Side-chain changes in a nanobody against an oxidative damage protection protein

The target was a small oxidative damage protection protein from Pseudomonadota.

Target sequence: MHTKIMCQHLGSLQTRFDEPPYPGKIGKVVLQYISQEAWQLWLEEQTKLINENRLSPLEHDDRKQLEQKLIHYLGLAGYLDEIQQK

Starting nanobody sequence: QVQLAETGGGLVQPGGARTLSCAASESISKLFSIGWYRQAPGKPRELVAEIYVDGEITYGDSLKGRFTISRDNAANTVNLQMNNLAPEDTALYYCNASLWPNLQLHIYWGQGTQVTVSS

Predicted complex (target, then binder):
Amino acid sequence: MHTKIMCQHLGSLQTRFDEPPYPGKIGKVVLQYISQEAWQLWLEEQTKLINENRLSPLEHDDRKQLEQKLIHYLGLAGYLDEIQQK
Amino acid sequence: QVQLAETGGGLVQPGGARTLSCAASESISKLFSIGWYRQAPGKPRELVAEIYVDGEITYGDSLKGRFTISRDNAANTVNLQMNNLAPEDTALYYCNASLWPNLQLHIYWGQGTQVTVSS
């Protein structure tokens, strides 16, 4: 059973996640603030970035680059700063 | 498809210690990430600790350094050492792993192992 969340990326009530869709602290913040619909838009953007820049998500530098793009795309920097200060 | 099996849960007295173990059906060196989450009743599932394929480790914010995650490549397990346990650590502890086949991240969960810290 899915419930709704005020998605911080889309600015409207959308379908929430029941489990984090990404590991780590990024997944925690996405679970709290980002809808499934916004995440799907990010996945489409991620595919373009990987193909256009020939990135390998398993490689450390490429993974960090993709995570930075994720954080920027979904506007998560402020939320991630808050959990690091706690 | 990755199968994950947790062991090590049970009843623990306050101040006690416990080690959880997660066995994976895939070589842990091939996973994008593997780690531990927990969920107490009525609360959202939260990160406890995670190891990425490149060896980077992330811990959840509320653990105050009491928990340590490690990989055992020979046993193909990921272990969570929990020290100085308190009632607020009572939760169902899940092993979690991710794998990146064909440019798509897939997330897998174990069935969970219950850790109960008595008051």

The site on the target combined a proline-rich loop from E19 to G24, the adjoining K25, helical residues around Q46 and I50, and a stretch bearing P57, L58, H60, R63 and K64. Numbering runs sequentially along each chain and follows no antibody scheme. All structures and outcomes were computed, and none was measured. Each candidate was made by changing the current lead, initially the starting nanobody.

1. T58->E changed a CDR2 threonine that only grazed target K25. The variant was predicted to bind better and became the current lead. The glutamate lay against target G24 and K25, and both it and the backbone of binder Y59 formed hydrogen bonds to K25. These gains apparently outweighed a hydrogen bond lost between binder E50 and target G24.

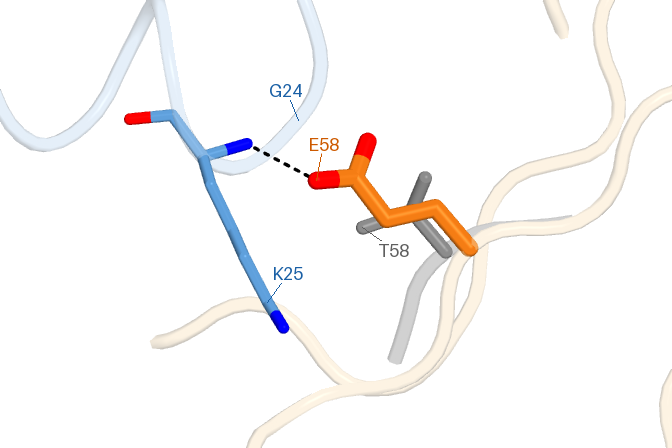
T58->E beside target G24 and K25, with the old side chain gray, the new one orange and target residues blue. Only one of the repeated predictions is pictured each time, with dashes for its possible hydrogen bonds; the text follows the consensus of the predictions, so the two can differ.

2. L105->M replaced a CDR3 leucine resting on target Y22. The change was predicted to be neutral for affinity and was not kept. Methionine made the same contact, suggesting that either hydrophobic side chain could cover the ring.

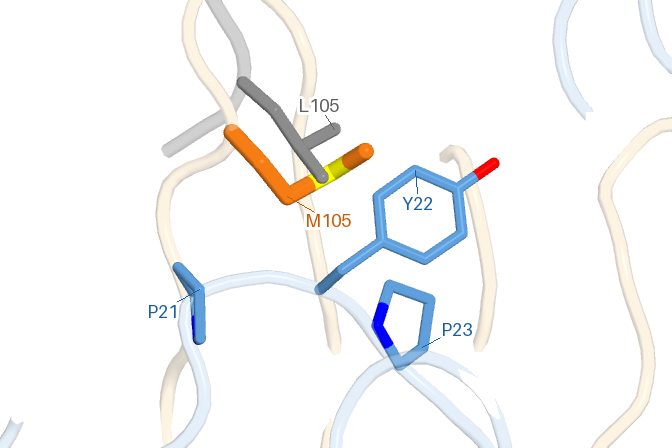
L105->M with target P21, Y22 and P23.

3. F32->L altered a CDR1 phenylalanine that touched target Y22, P23, L58 and R63. Binding was expected to weaken, so the lead stood. Leucine retained only L58, probably because it lacked the ring's reach across the site.

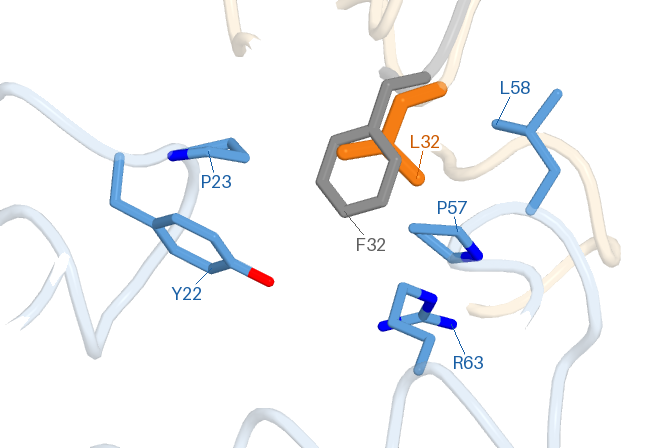
F32->L with target Y22, P23, P57, L58 and R63.

4. S98->M lengthened a CDR3 serine that scarcely reached target P23. In predicted binding, the candidate roughly matched the current lead, which stayed. Methionine packed against target Y22 and P23, and binder E58 gained a salt bridge to target K25. The contacts did not explain why these additions brought no benefit.

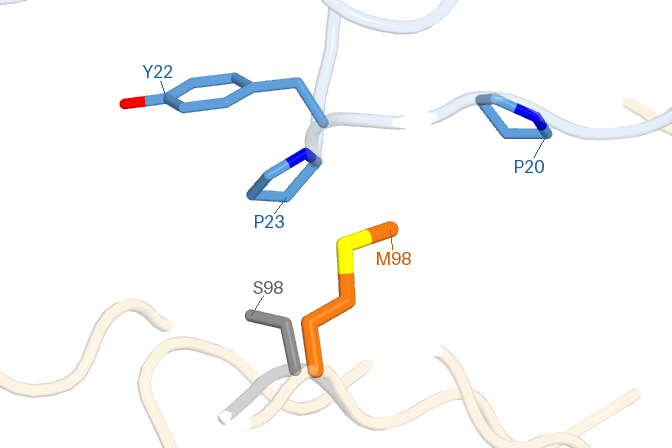
S98->M with target P20, Y22 and P23.

5. F32->I put a branched side chain in place of the ring lying against target Y22, P23, L58 and R63. The model gave much looser binding, and the change was dropped. Isoleucine touched target P57 and L58 but, like leucine, left Y22, P23 and R63. A flat aromatic face seemed better suited to spanning them.

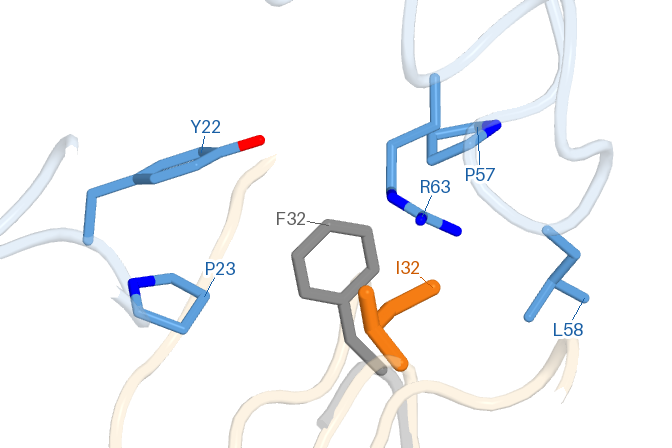
F32->I with target Y22, P23, P57, L58 and R63.

6. S33->M/W100->L changed a CDR1 serine against target P23 and a CDR3 tryptophan against target Q46 and P57. The pair pushed predicted binding sharply downward and was discarded. No reliable complex emerged, and this candidate alone could not show which change was responsible.

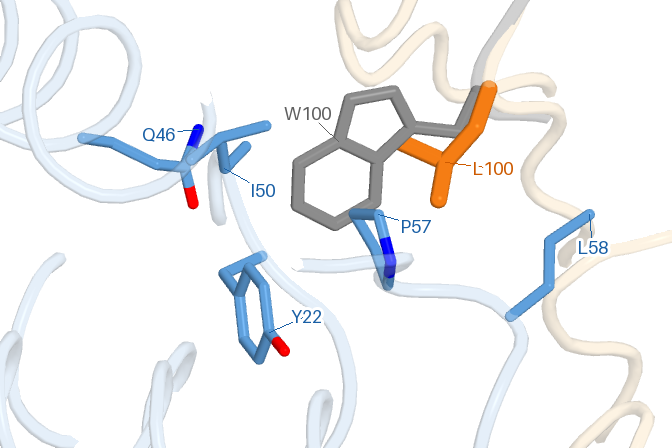
W100->L, one of the paired changes, with target Y22, Q46, I50, P57 and L58.

7. S98->K placed a positive charge where serine had brushed target P23. The variant looked like a worse binder in the prediction and was set aside. Lysine reached target Y22 and P23, as methionine had, but its charge may have suited this largely nonpolar patch poorly. Nearby, binder Y37 lost its hydrogen bond to target G24, while binder E50 regained one.

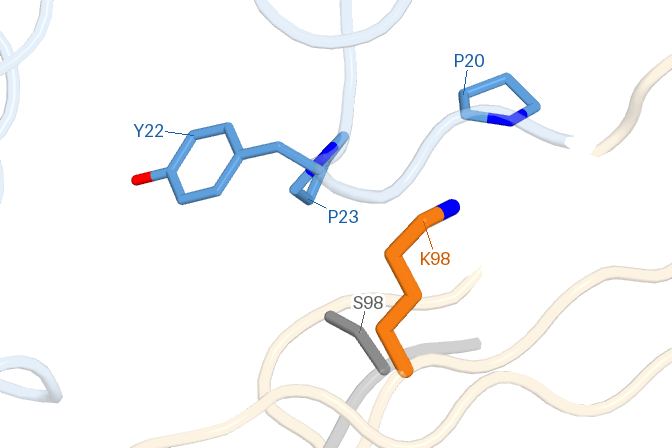
S98->K with target P20, Y22 and P23.

8. I107->V shortened a CDR3 isoleucine packed against target P21 and Y22. The change was predicted to reduce affinity and was not kept. Valine only skimmed target P20, P21 and Y22, so the loop probably lost hydrophobic cover with nothing to make up for it.

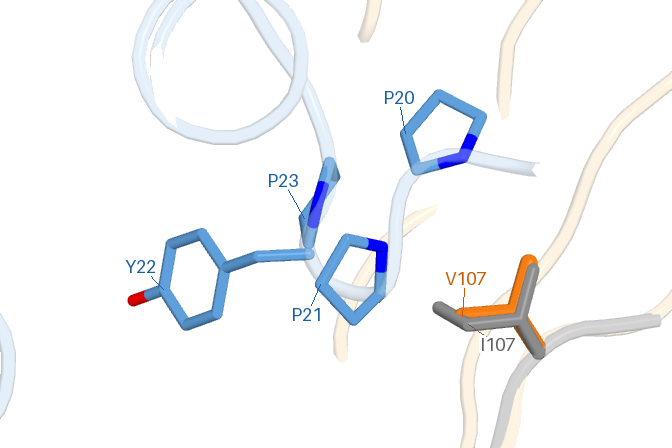
I107->V with target P20, P21, Y22 and P23.

9. S33->R/L105->E introduced charges where serine had touched target P23 and leucine target Y22. Binding was expected to weaken greatly, leaving the lead in place. The candidate could not be positioned with confidence. Crowding by arginine or burial of either charge was plausible, but the two changes could not be judged separately.

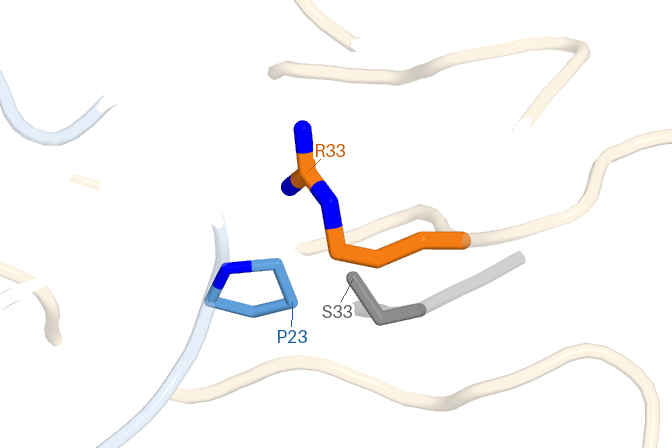
S33->R, one of the paired changes, with target P23.

10. D54->N neutralized a CDR2 aspartate that packed and hydrogen-bonded with target H60 and formed a salt bridge with target R63. The candidate fell far short of the current lead in predicted binding and was dropped. It gave no dependable structure of the complex. Because asparagine is nearly the same shape as aspartate, the missing charge was the likely cause.

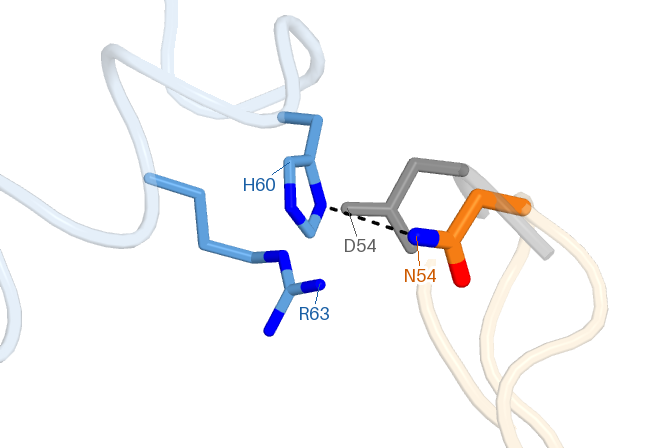
D54->N with target H60 and R63.

11. D54->L made the same aspartate, the partner of target H60 and R63, hydrophobic. Much looser binding was predicted, and the lead was unchanged. Leucine still lay against H60 but formed neither the hydrogen bond nor the salt bridge, and binder F32, Y52 and V53 also lost packing. The aspartate's polar bonds apparently helped to seat its neighbors.

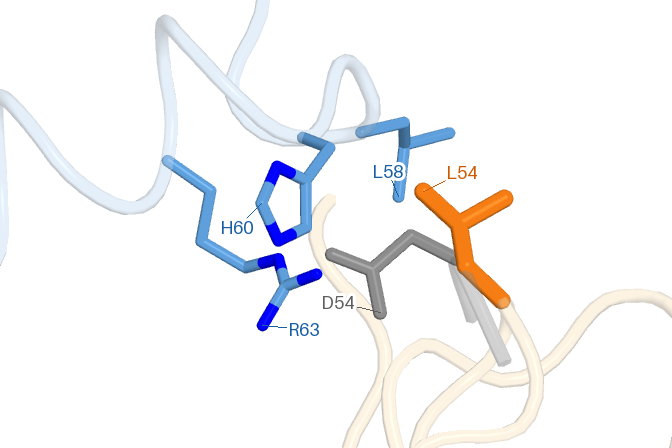
D54->L with target L58, H60 and R63.

12. E50->D shortened a CDR2 glutamate lying against target P23. The change moved predicted binding little in either direction and was not adopted. Aspartate gave up that packing but hydrogen-bonded to the backbone of target G24, seemingly an even exchange.

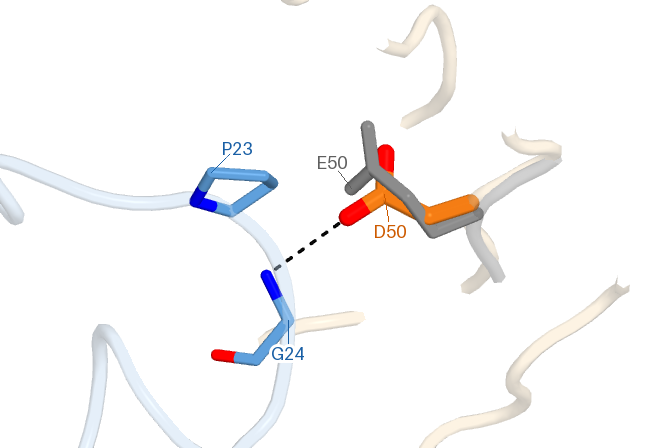
E50->D with target P23 and G24.

13. W100->L, this time alone, replaced the tryptophan touching target Q46 and P57. The variant was predicted to be a better binder and became the current lead. Leucine kept only P57, while binder E56 gained packing against target H60 and K64, and binder F32 left target L58. The smaller residue may have let the nanobody settle differently. The result also implicated S33->M, alone or in combination, in the outcome of candidate 6.

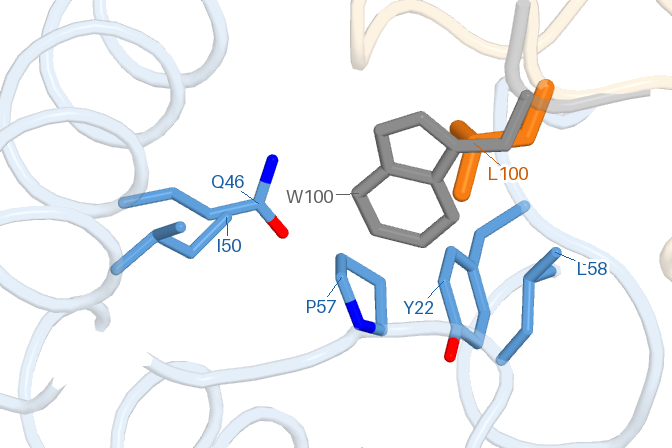
W100->L with target Y22, Q46, I50, P57 and L58.

14. D54->E/E56->Q changed both CDR2 acids facing target H60 and R63. D54 had bonded to both, while E56 had packed against target H60 and K64 and formed salt bridges with R63 and K64. The pair was predicted to lower affinity and was not kept. E54 preserved the aspartate's contacts, whereas Q56 touched H60 and hydrogen-bonded to R63 without either salt bridge. The lost charge was a plausible cause, although the longer acid could also have contributed.

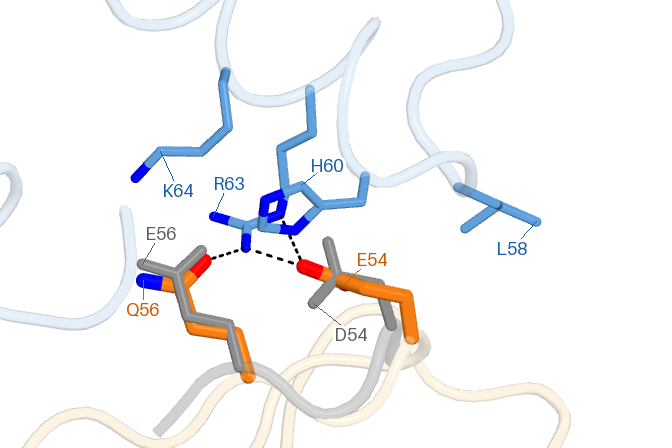
D54->E/E56->Q with target L58, H60, R63 and K64.

15. F32->Q substituted a polar amide for the ring, which now touched target Y22, P23 and R63. Binding was expected to weaken severely, and the lead stood. No trustworthy complex was obtained. Together with the leucine and isoleucine results, this suggested a need for aromatic packing here.

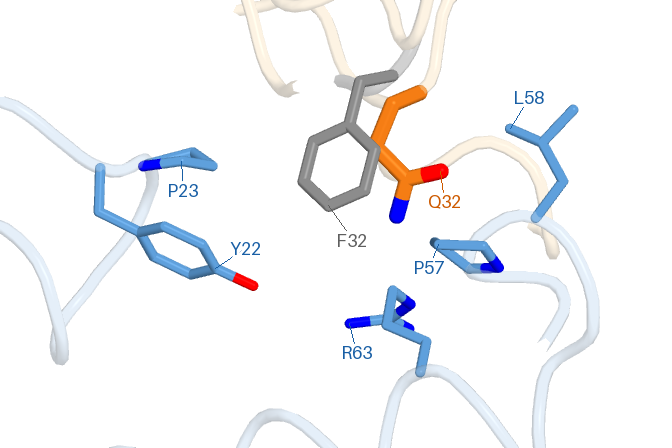
F32->Q with target Y22, P23, P57, L58 and R63.

16. S98->Y/I107->P changed the serine just touching target P23 and the isoleucine against target P21 and Y22. The candidate outperformed the current lead in predicted binding and replaced it. Tyrosine packed against target Y22 and P23 and hydrogen-bonded to the backbone of target P20 and Y22, while proline only grazed target E19 and P20. Elsewhere, binder Q104 reached target L43, and E19 traded a salt bridge with binder R45 for a hydrogen bond with binder W109. Tyrosine's fit to the loop offered an explanation, but proline might also have helped by shaping CDR3.

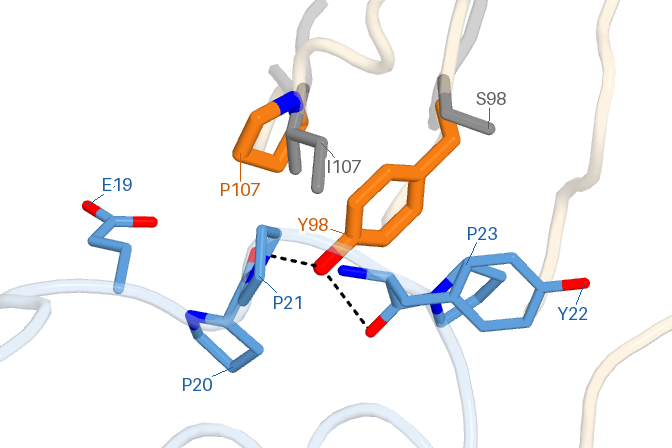
S98->Y/I107->P with target E19, P20, P21, Y22 and P23.

17. V53->A trimmed a CDR2 valine resting on target L58. Predicted binding held about steady, and the change was not adopted. Alanine still reached L58, suggesting that little bulk was needed, although binder D54 lost its hydrogen bond to target H60.

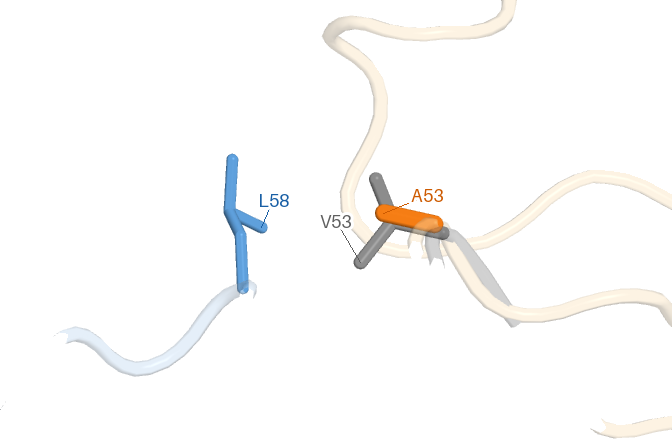
V53->A with target L58.

18. Y98->E replaced the tyrosine that packed against target Y22 and P23 and bonded to the loop backbone. The change drove predicted binding far downward and was discarded. Glutamate kept only the P23 contact and lost the backbone hydrogen bonds. As with lysine, a charge seemed ill suited to this patch, and salt bridges gained elsewhere did not compensate.

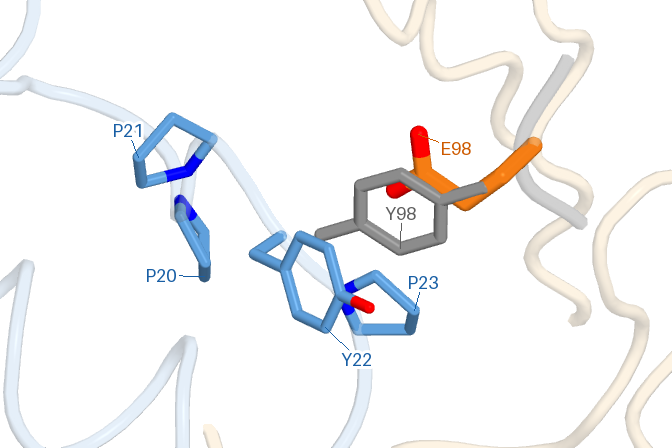
Y98->E with target P20, P21, Y22 and P23.

The best design was candidate 16, carrying T58->E/S98->Y/W100->L/I107->P. It was predicted to bind far better than the starting nanobody, with a confidently modelled interface.

Final nanobody sequence: QVQLAETGGGLVQPGGARTLSCAASESISKLFSIGWYRQAPGKPRELVAEIYVDGEIEYGDSLKGRFTISRDNAANTVNLQMNNLAPEDTALYYCNAYLLPNLQLHPYWGQGTQVTVSS

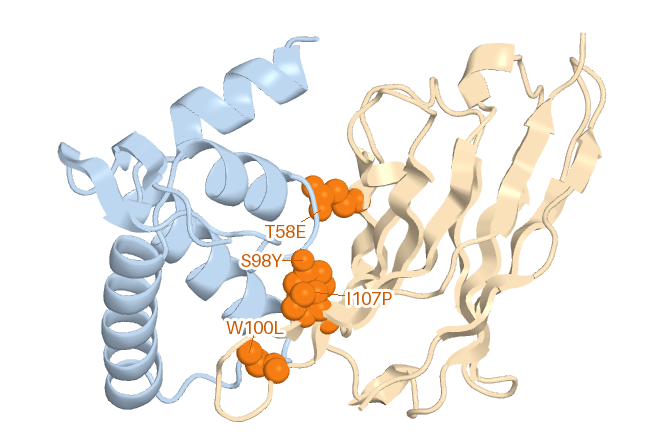
The final complex, with the target pale blue, the binder pale orange and side chains that differ from the start shown as orange spheres.

The predictions favored aromatic cover for target Y22 and P23, supplied by binder F32 and Y98, the latter accompanied by P107. They also favored acids facing the target's basic residues: binder D54 at H60 and R63, E56 at R63 and K64, and E58 against G24 and the K25 backbone. Leucine was preferred to tryptophan at binder position 100, beside target P57. Methionine at binder position 105, aspartate at 50 and alanine at 53 were tolerated without gain.

The predictions argued against losing the ring at binder position 32, removing the charge at 54, placing either charge at 98, or shortening isoleucine 107 to valine. Enlarging binder S33 and neutralizing binder E56 were also suspect, although each was tried only alongside another change.